# Varying a minibinder against a Bacillus AAA domain-containing protein

The surface this binder covered, on an AAA domain-containing protein from Bacillus, was made of several helices and their connecting loops. It mixed aromatic and aliphatic side chains with histidines and scattered charges. The 65-residue minibinder met it mainly through its first helix and the loop between its second and third helices.

Target sequence: MTQVILFRGKICTGKTTISNSVGAQLHIPVIHKDDLYDSIAEHITDHFIRNKICFDILFRLLESTLACNATVIIDFGYNHLDDVLKLKSWVEQRKGILTSISCTCSDESVWAHRLNERKTNPQPNQLITDLYELKKHYSTIDAVLLEDELQLDCIEDIHLLTKKVIHYIHKKKGK

Starting binder: SRQRRTLESYLFYYIKHGYTVDEAIELYKQGEVYSEAAYPLTPDEQAEFLEIALEYKAYKESLNQ

Predicted structure:
């Protein structure tokens, strides 16, 4: 059965490193959203247009991959459970299985610092609004995992994380 | 509800990427609001997105008074 292996989660949670490590060890191709997103950045500046294009390309590649009965690793955010469930259904309709891995980072202070940069001289009410908006965006992300989903913490050793993922992939494949 | 929290996250994802709340409402009127993974919203989700955007607009206006 064709497997689509998803590494999902917020930016800076190790998705790229772990997915590459797993892909190298299992000899499975890895598709990174950032490679698509950055490739069109010179020509398309609007984030939402670039984001839409990245997902359109992803679904075209997945359609072809599933038609060939090939397994693929994808490194895409998919931060909201409702989006993951739609992907799962879409893959299952095409006779595949979705193997989903949630990447997290327990060091929230480093993550918050990176988010708290770069607007010069915000006014006090603008700063409160910016923090409110950031909190609302991120407070609902990663609240709910897919049933039986593997969760990783990016502060752990990469070799241990890779072993966990490989065991999880084999367990899901054996069902 | 989880749906409401998810739709709040979508609105603030637009705002994070440089949209004003008024621009997000305009995208809604044009049927151009999508999830983070670029899935279209259902009519019920779109209606709730609009409610959230209008509440946030009122909140911002109260801070500027």
């Amino acid at each position: 059965m064709t497997q689509v292996i998803l590494f999902r989660g917020k930016i800076c949670t190790g998705k790229t490193t772990i997915s590459n490590s797993v892909g190298a060890q299992l000899h499975i191709p890895v598709i990174h959203k950032d490679d698509l997103y950055d490739s069109i950045a010179e020509h398309i500046t609007d984030h939402f247009i670039r984001n839409k294009i990245c997902f359109d390309i992803l679904f075209r590649l997945l359609e072809s991959t599933l038609a060939c009965n090939a397994t693929v690793i994808i490194d895409f955010g998919y931060n909201h459970l409702d989006d993951v469930l739609k992907l799962k259904s879409w893959v299952e309709q095409r006779k595949g299985i979705l193997t989903s891995i949630s990447c997290t980072c327990s060091d929230e202070s480093v993550w918050a610092h990176r988010l708290n940069e770069r607007k010069t001289n915000p006014q006090p009410n603008q700063l409160i609004t910016d923090l409110y908006e950031l909190k609302k965006h991120y407070s609902t992300i990663d609240a709910v995992l897919l049933e039986d989903e593997l969760q990783l913490d990016c502060i752990e050793d990469i070799h241990l994380l890779t072993k966990k993922v490989i065991h999880y992939i084999h367990k899901k494949k054996g069902k | 509800s989880r749906q409401r929290r998810t739709l709040e996250s979508y609105l603030f994802y637009y705002i994070k990427h440089g949209y004003t709340v008024d621009e997000a409402i305009e995208l809604y009127k044009q049927g151009e609001v999508y999830s983070e993974a670029a899935y279209p919203l259902t009519p019920d989700e779109q209606a709730e997105f609009l409610e959230i955007a209008l509440e946030y607009k009122a909140y911002k206006e109260s801070l500027n008074q």

All structures and binding effects described here were computed, and none was measured in a laboratory. Each variant was built on the best design so far and compared with it, and every replacement was in the binder.

1. H17L and Y56L together gave a poorer predicted binder. In the starting design, His17 on helix 1 lay against the target's His47 and Phe48, while Tyr56 on helix 3 touched the target's Tyr132 and hydrogen-bonded to its Glu133. Leucine offers neither a ring nor a polar group, so either replacement could have mattered. The variant could not be placed reliably on the target, and the starting design was kept.

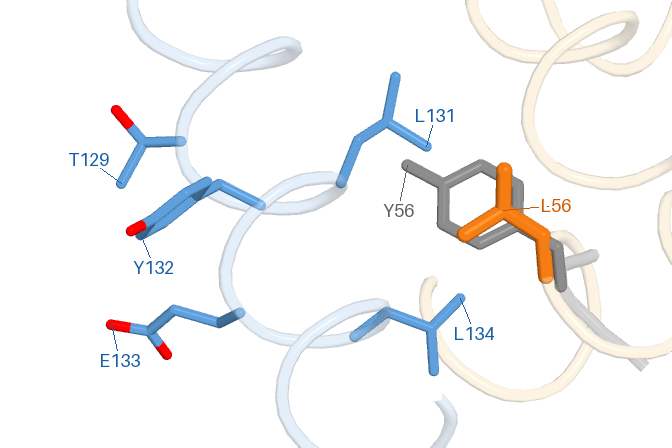
Y56L near the target's Tyr132 and Glu133, with the old side chain in gray, the new one in orange and target residues in blue. Each close-up shows one of several predicted models, with close polar atoms joined by dashes; the discussion ignores those that don't recur across predictions.

2. With Y28L, the modelled interface improved. Neither tyrosine nor leucine at this helix 2 position made lasting contact with the target, so the contacts did not explain the gain. Leucine may have suited the helix or the binder's own packing better. Y28L was carried forward.

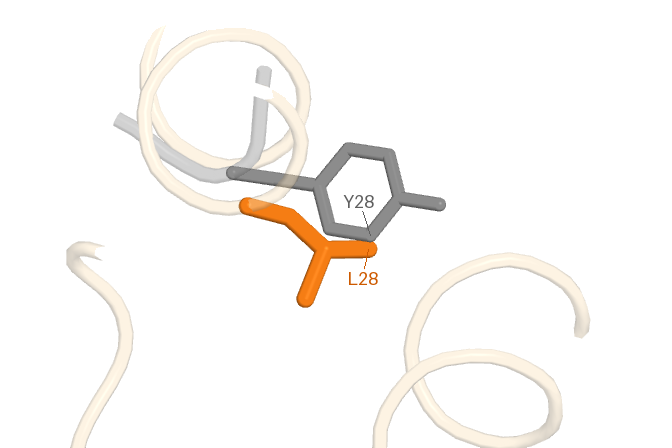
Y28L, with no target residue near enough to draw.

3. Y39F was predicted to bind more weakly and was dropped. The binder's Tyr39, in the long loop, sat among the target's Phe59, Tyr78, Asp83 and Lys86, and hydrogen-bonded to Tyr78 and the backbone of Leu87. Phenylalanine occupied much the same site but made neither bond. Since the two residues differ only by a hydroxyl, those bonds were the likely source of tyrosine's advantage.

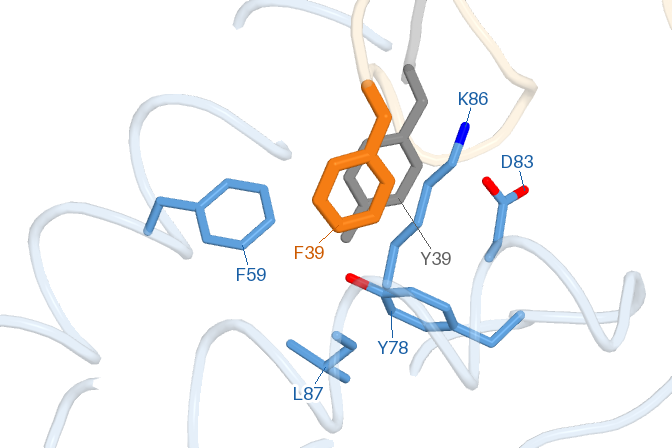
Y39F among the target's Phe59, Tyr78, Asp83, Lys86 and Leu87.

4. E8M was predicted to be tolerated, with no gain to carry forward. Glu8 on helix 1 had only grazed the target's Thr140, and methionine found no regular partner as the binder moved. The charge here seemed to contribute little.

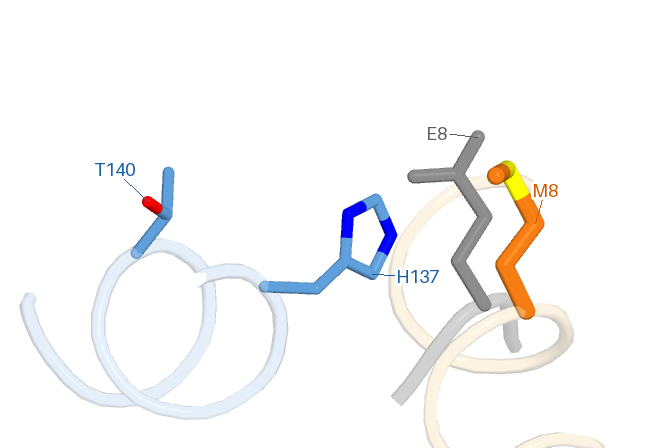
E8M near the target's His137 and Thr140.

5. The pair H17Y and A53L was expected to make a stronger binder. Tyr17 rested against the target's His47 and Phe48, as histidine had, perhaps covering them better with its larger ring. Position 53 on helix 3 stayed clear of the target. Elsewhere, the binder's Phe12 reached the target's Thr140 and its Lys16 bonded to His137, while its Ser9 lost a bond to His80. The credit could not be divided, and both replacements were kept.

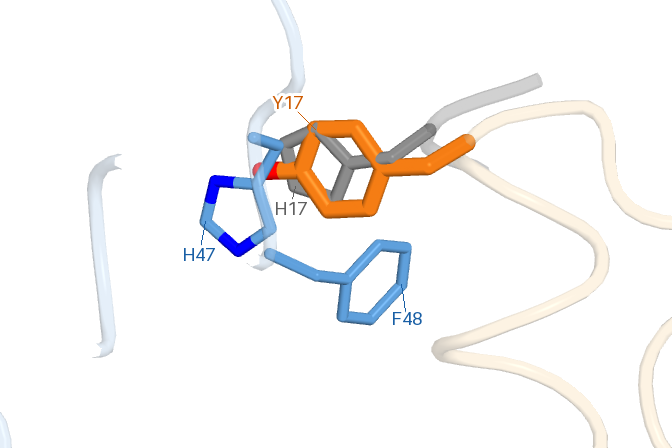
H17Y beside the target's His47 and Phe48.

6. When R2H and S9E were combined, the modelled interface deteriorated. Both sat on helix 1. Arg2 had touched the target's Leu81 and formed a salt bridge with Asp82, which histidine only brushed. Glu9 kept serine's hydrogen bond to the target's Thr140 and reached His80 and Ile141, but the binder's Arg5 lost its salt bridge to Asp142. Either replacement could have been responsible, and neither was retained.

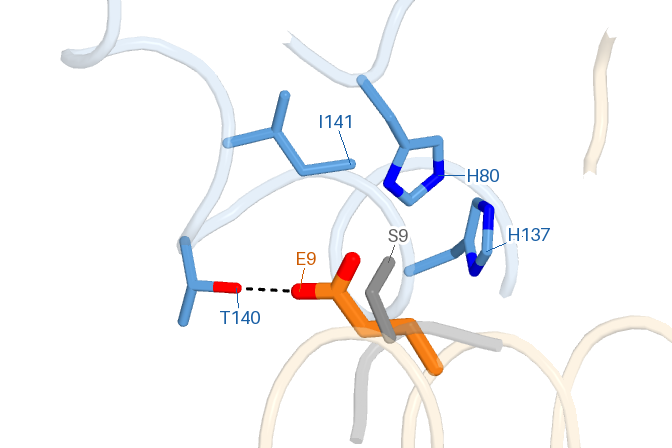
S9E among the target's His80, His137, Thr140 and Ile141.

7. E23Q left predicted binding about the same and was not adopted. This helix 2 position lay outside the interface with or without its charge. The binder's Lys16 and Tyr17 picked up contacts with the target's Ile128, to no evident benefit.

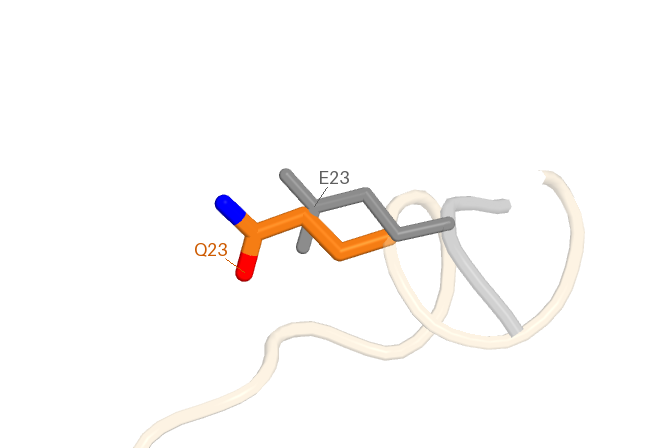
E23Q, with no target residue close enough to show.

8. R2N was predicted to be neutral, so Arg2 stayed. Asparagine gave up both the contact with the target's Leu81 and the salt bridge to Asp82. The binder resettled, and its Glu36 gained hydrogen bonds to the target's Asn79. The salt bridge therefore looked dispensable, which cast some suspicion on S9E in variant 6.

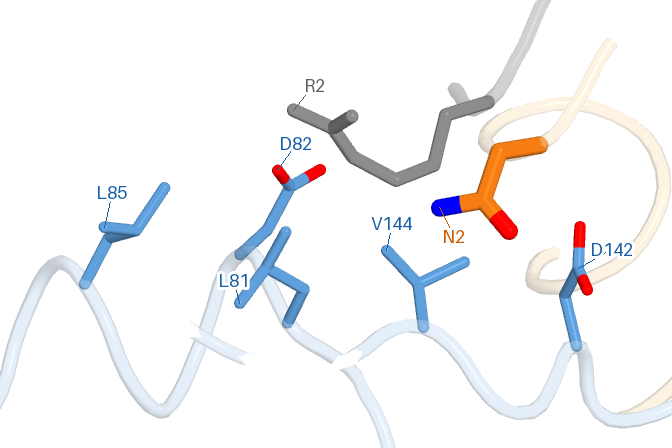
R2N near the target's Leu81, Asp82 and Asp142.

9. Y10P was a far poorer predicted binder and was discarded. Tyr10 had leaned against the target's His80, whereas proline had no lasting contact. The binder changed position, and its Arg2 and Arg5 lost their salt bridges to the target's Asp82 and Asp142. Proline cannot donate the backbone hydrogen bond that a helix needs, so it probably disturbed helix 1.

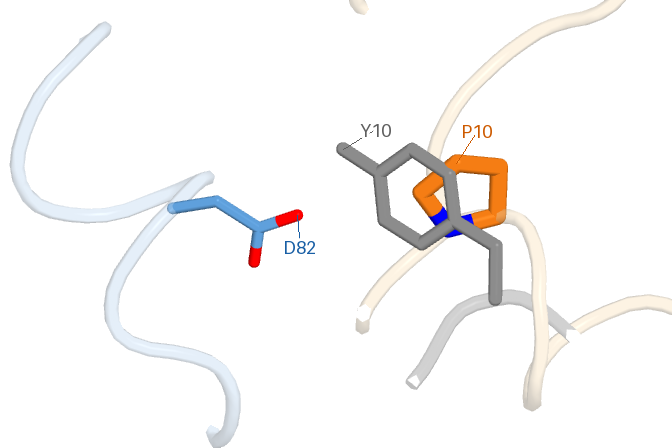
Y10P near the target's Asp82, with the old binder overlaid on the new pose.

10. Y13S with A38E was predicted to bind about as tightly as the best design so far, and was not kept. Tyr13 on helix 1 had hydrogen-bonded to the target's His47 and touched Phe48 and His137, all of which serine merely skimmed. In the loop, Glu38 preserved alanine's contacts with the target's Lys52 and Phe55, adding a salt bridge to Lys52 and a hydrogen bond to Asn51. Both replacements may have been harmless, or their effects may have cancelled.

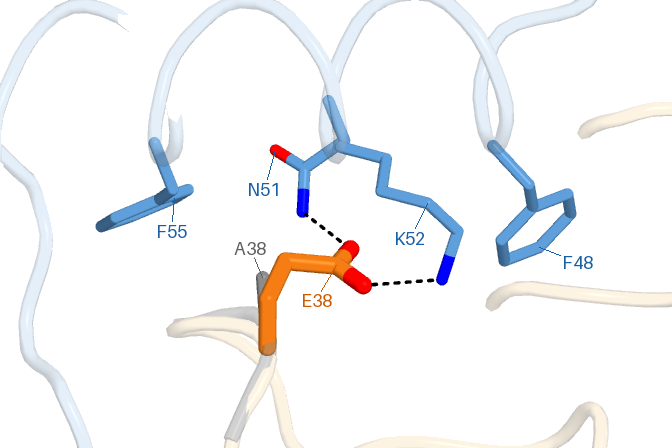
A38E beside the target's Phe48, Asn51, Lys52 and Phe55.

11. S9L was expected to be a weaker binder, and serine remained. Leucine traded the hydrogen bond to the target's Thr140 for contacts with His80 and Ile141. The binder moved, and its Phe12 slid from the target's Lys136 and Thr140 to Leu131. Since neutral variant 8 had also lost the Thr140 bond, bulk seemed the likelier problem, consistent with the glutamate in variant 6.

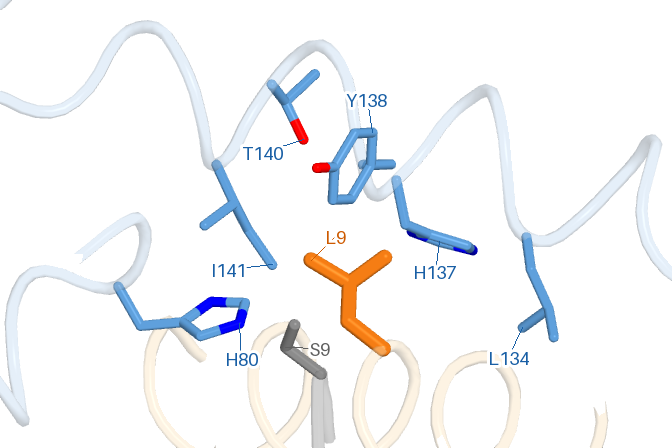
S9L among the target's His80, His137, Thr140 and Ile141.

12. Y14F made no appreciable difference to predicted binding and was set aside. Either ring at this helix 1 position rested on the target's Phe48, although the binder sat somewhat differently. The hydroxyl had no bonding partner on the target, which probably made it expendable.

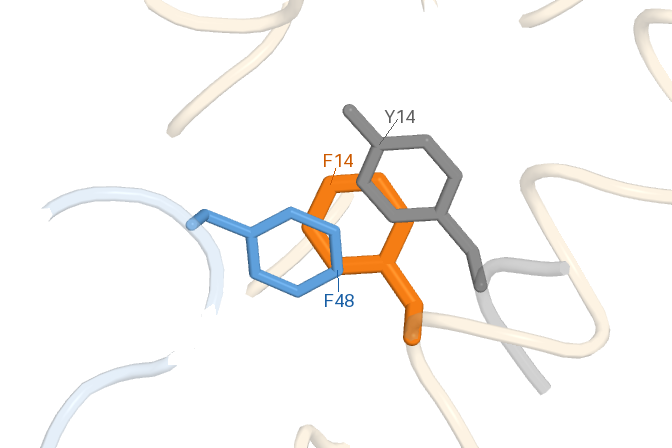
Y14F next to the target's Phe48.

13. E36R was predicted to be damaging and went no further. The loop's Glu36 had hydrogen-bonded to the target's His80 and His137. Arginine kept the backbone bond to Asn51 and still touched His80, but lost both histidine bonds as the binder shifted. A carboxylate can accept hydrogen bonds while arginine's side chain donates them, so this spot apparently favored an acceptor.

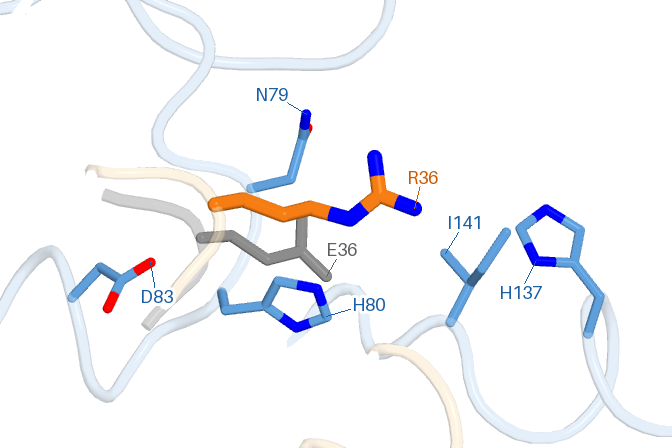
E36R near the target's Asn79, His80, Asp83 and His137.

14. Y17L was predicted to bind much more weakly, so tyrosine stayed. Leucine still touched the target's His47 and Phe48, but the binder was displaced, losing the links from its Arg5 to Asp142 and from its Ser9 to Thr140. The local contacts alone did not explain so large a drop. A flat ring probably fitted the two target rings better than a branched chain, which also agreed with variant 1.

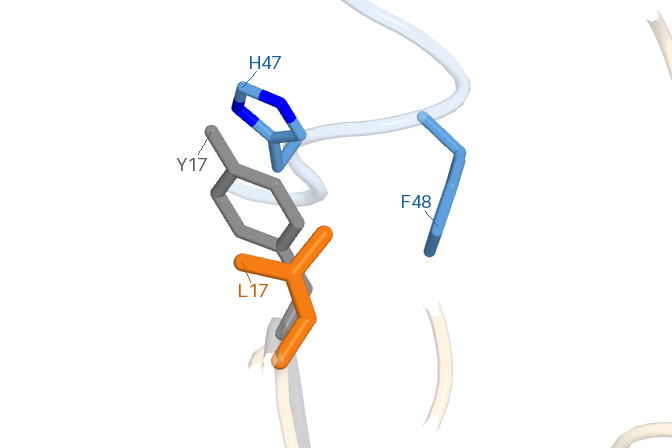
Y17L beside the target's His47 and Phe48, with the old binder superimposed on the new pose.

15. Y10M was predicted to be tolerated, though it offered no reason to switch. Methionine lost tyrosine's contact with the target's His80, just as proline had, but it fits comfortably in a helix. That supported backbone disruption as the cause of the drop in variant 9.

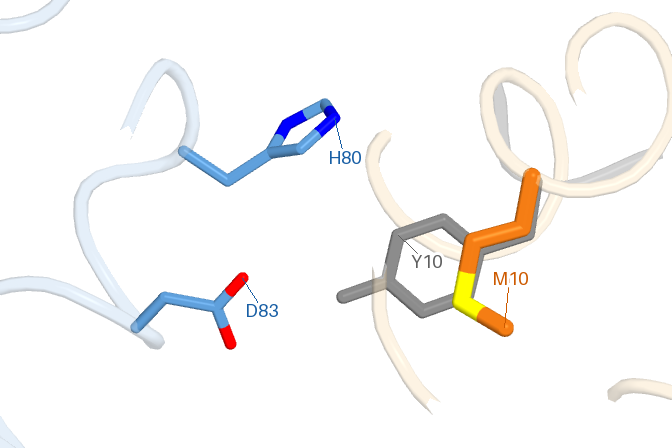
Y10M near the target's His80 and Asp83.

16. With A38I, the modelled interface deteriorated, and alanine was retained. Isoleucine touched the target's Asn51 as well as Lys52 and Phe55, but the binder's Tyr34 lost contact with Lys52. Size alone was an unlikely cause, given the glutamate in variant 10. Branching close to the backbone may have fitted this loop poorly.

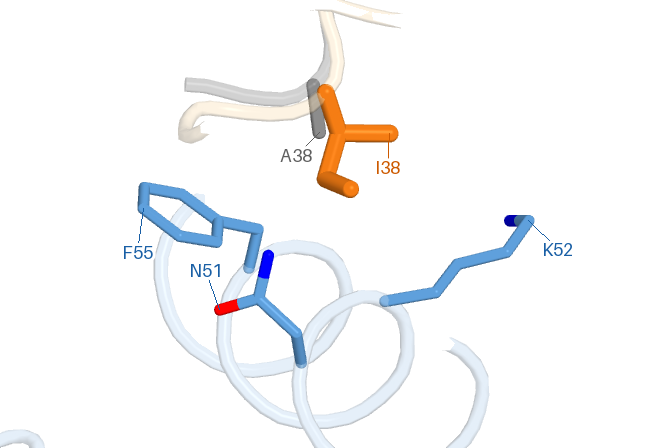
A38I against the target's Asn51, Lys52 and Phe55.

17. Y19N was neither a better nor a poorer predicted binder, and was not taken up. Tyr19, just past helix 1, had lain against the target's Phe48, which asparagine scarcely reached. The binder adjusted, with its Ser9 bonding to the target's His80 in place of Thr140. This ring appeared to be optional.

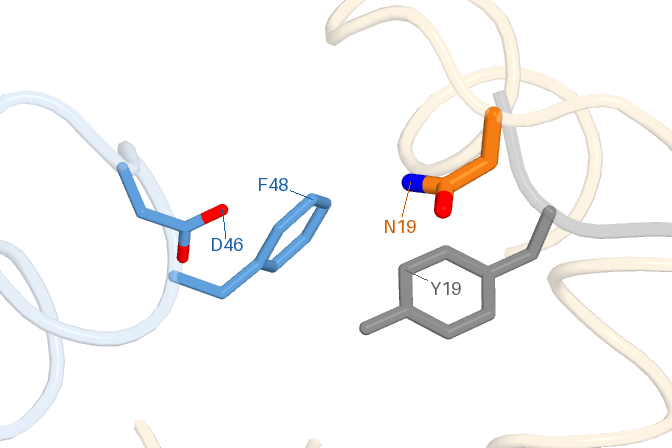
Y19N near the target's Asp46 and Phe48.

18. Y13A was predicted to be advantageous and was adopted. Alanine gave up tyrosine's hydrogen bond to the target's His47 and its contact with His137, touching only Phe48. The binder settled into a new position, with its Ser9 bonded to the target's His80 and its Glu36 to Asn79. Those bonds had also appeared in neutral variants, so they did not explain the gain alone. A small, helix-favoring residue may have let helix 1 sit more comfortably, while the serine in variant 10 was small but less suited to a helix.

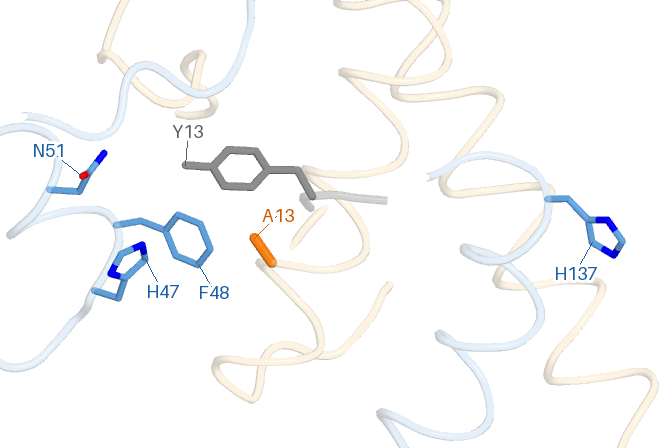
Y13A among the target's His47, Phe48, Asn51 and His137.

The best design overall carried Y13A, H17Y, Y28L and A53L. It was expected to be a far stronger binder than the starting design, and its interface was modelled with confidence.

Final binder: SRQRRTLESYLFAYIKYGYTVDEAIELLKQGEVYSEAAYPLTPDEQAEFLEILLEYKAYKESLNQ

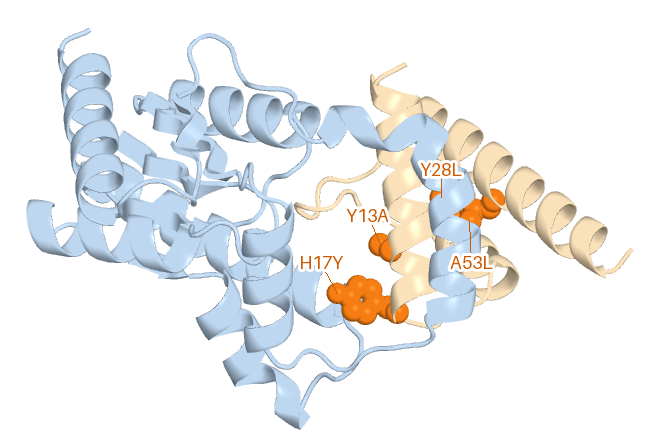
The final complex, with the target in pale blue, the binder in pale orange and the side chains that differ from the start as orange spheres.

For this target, the predictions favored two main areas of contact. On helix 1, they favored an aromatic ring at position 17 against the target's His47 and Phe48, with a small alanine at 13 and a small serine at 9, near the target's His80. Either tyrosine or phenylalanine served at 14. The binder's Phe12 and Ile15 covered the target's Leu131 in the final model, though neither was varied.

In the long loop, the predictions favored Tyr39, with its hydroxyl bonded to the target's Tyr78 and Leu87 backbone, and Glu36 as an acceptor near the target's Asn79 and His80. Alanine suited position 38 against the target's Lys52 and Phe55, and glutamate remained a possibility there. Away from the interface, they favored leucine at 28, while leucine at 53 was only tested alongside H17Y.

Binder positions 2, 8, 10, 19 and 23 each accepted a replacement with little predicted effect. The predictions argued most strongly against proline at 10 and leucine at 17, and also against bulk at 9, arginine at 36, isoleucine at 38 and removing the hydroxyl at 39.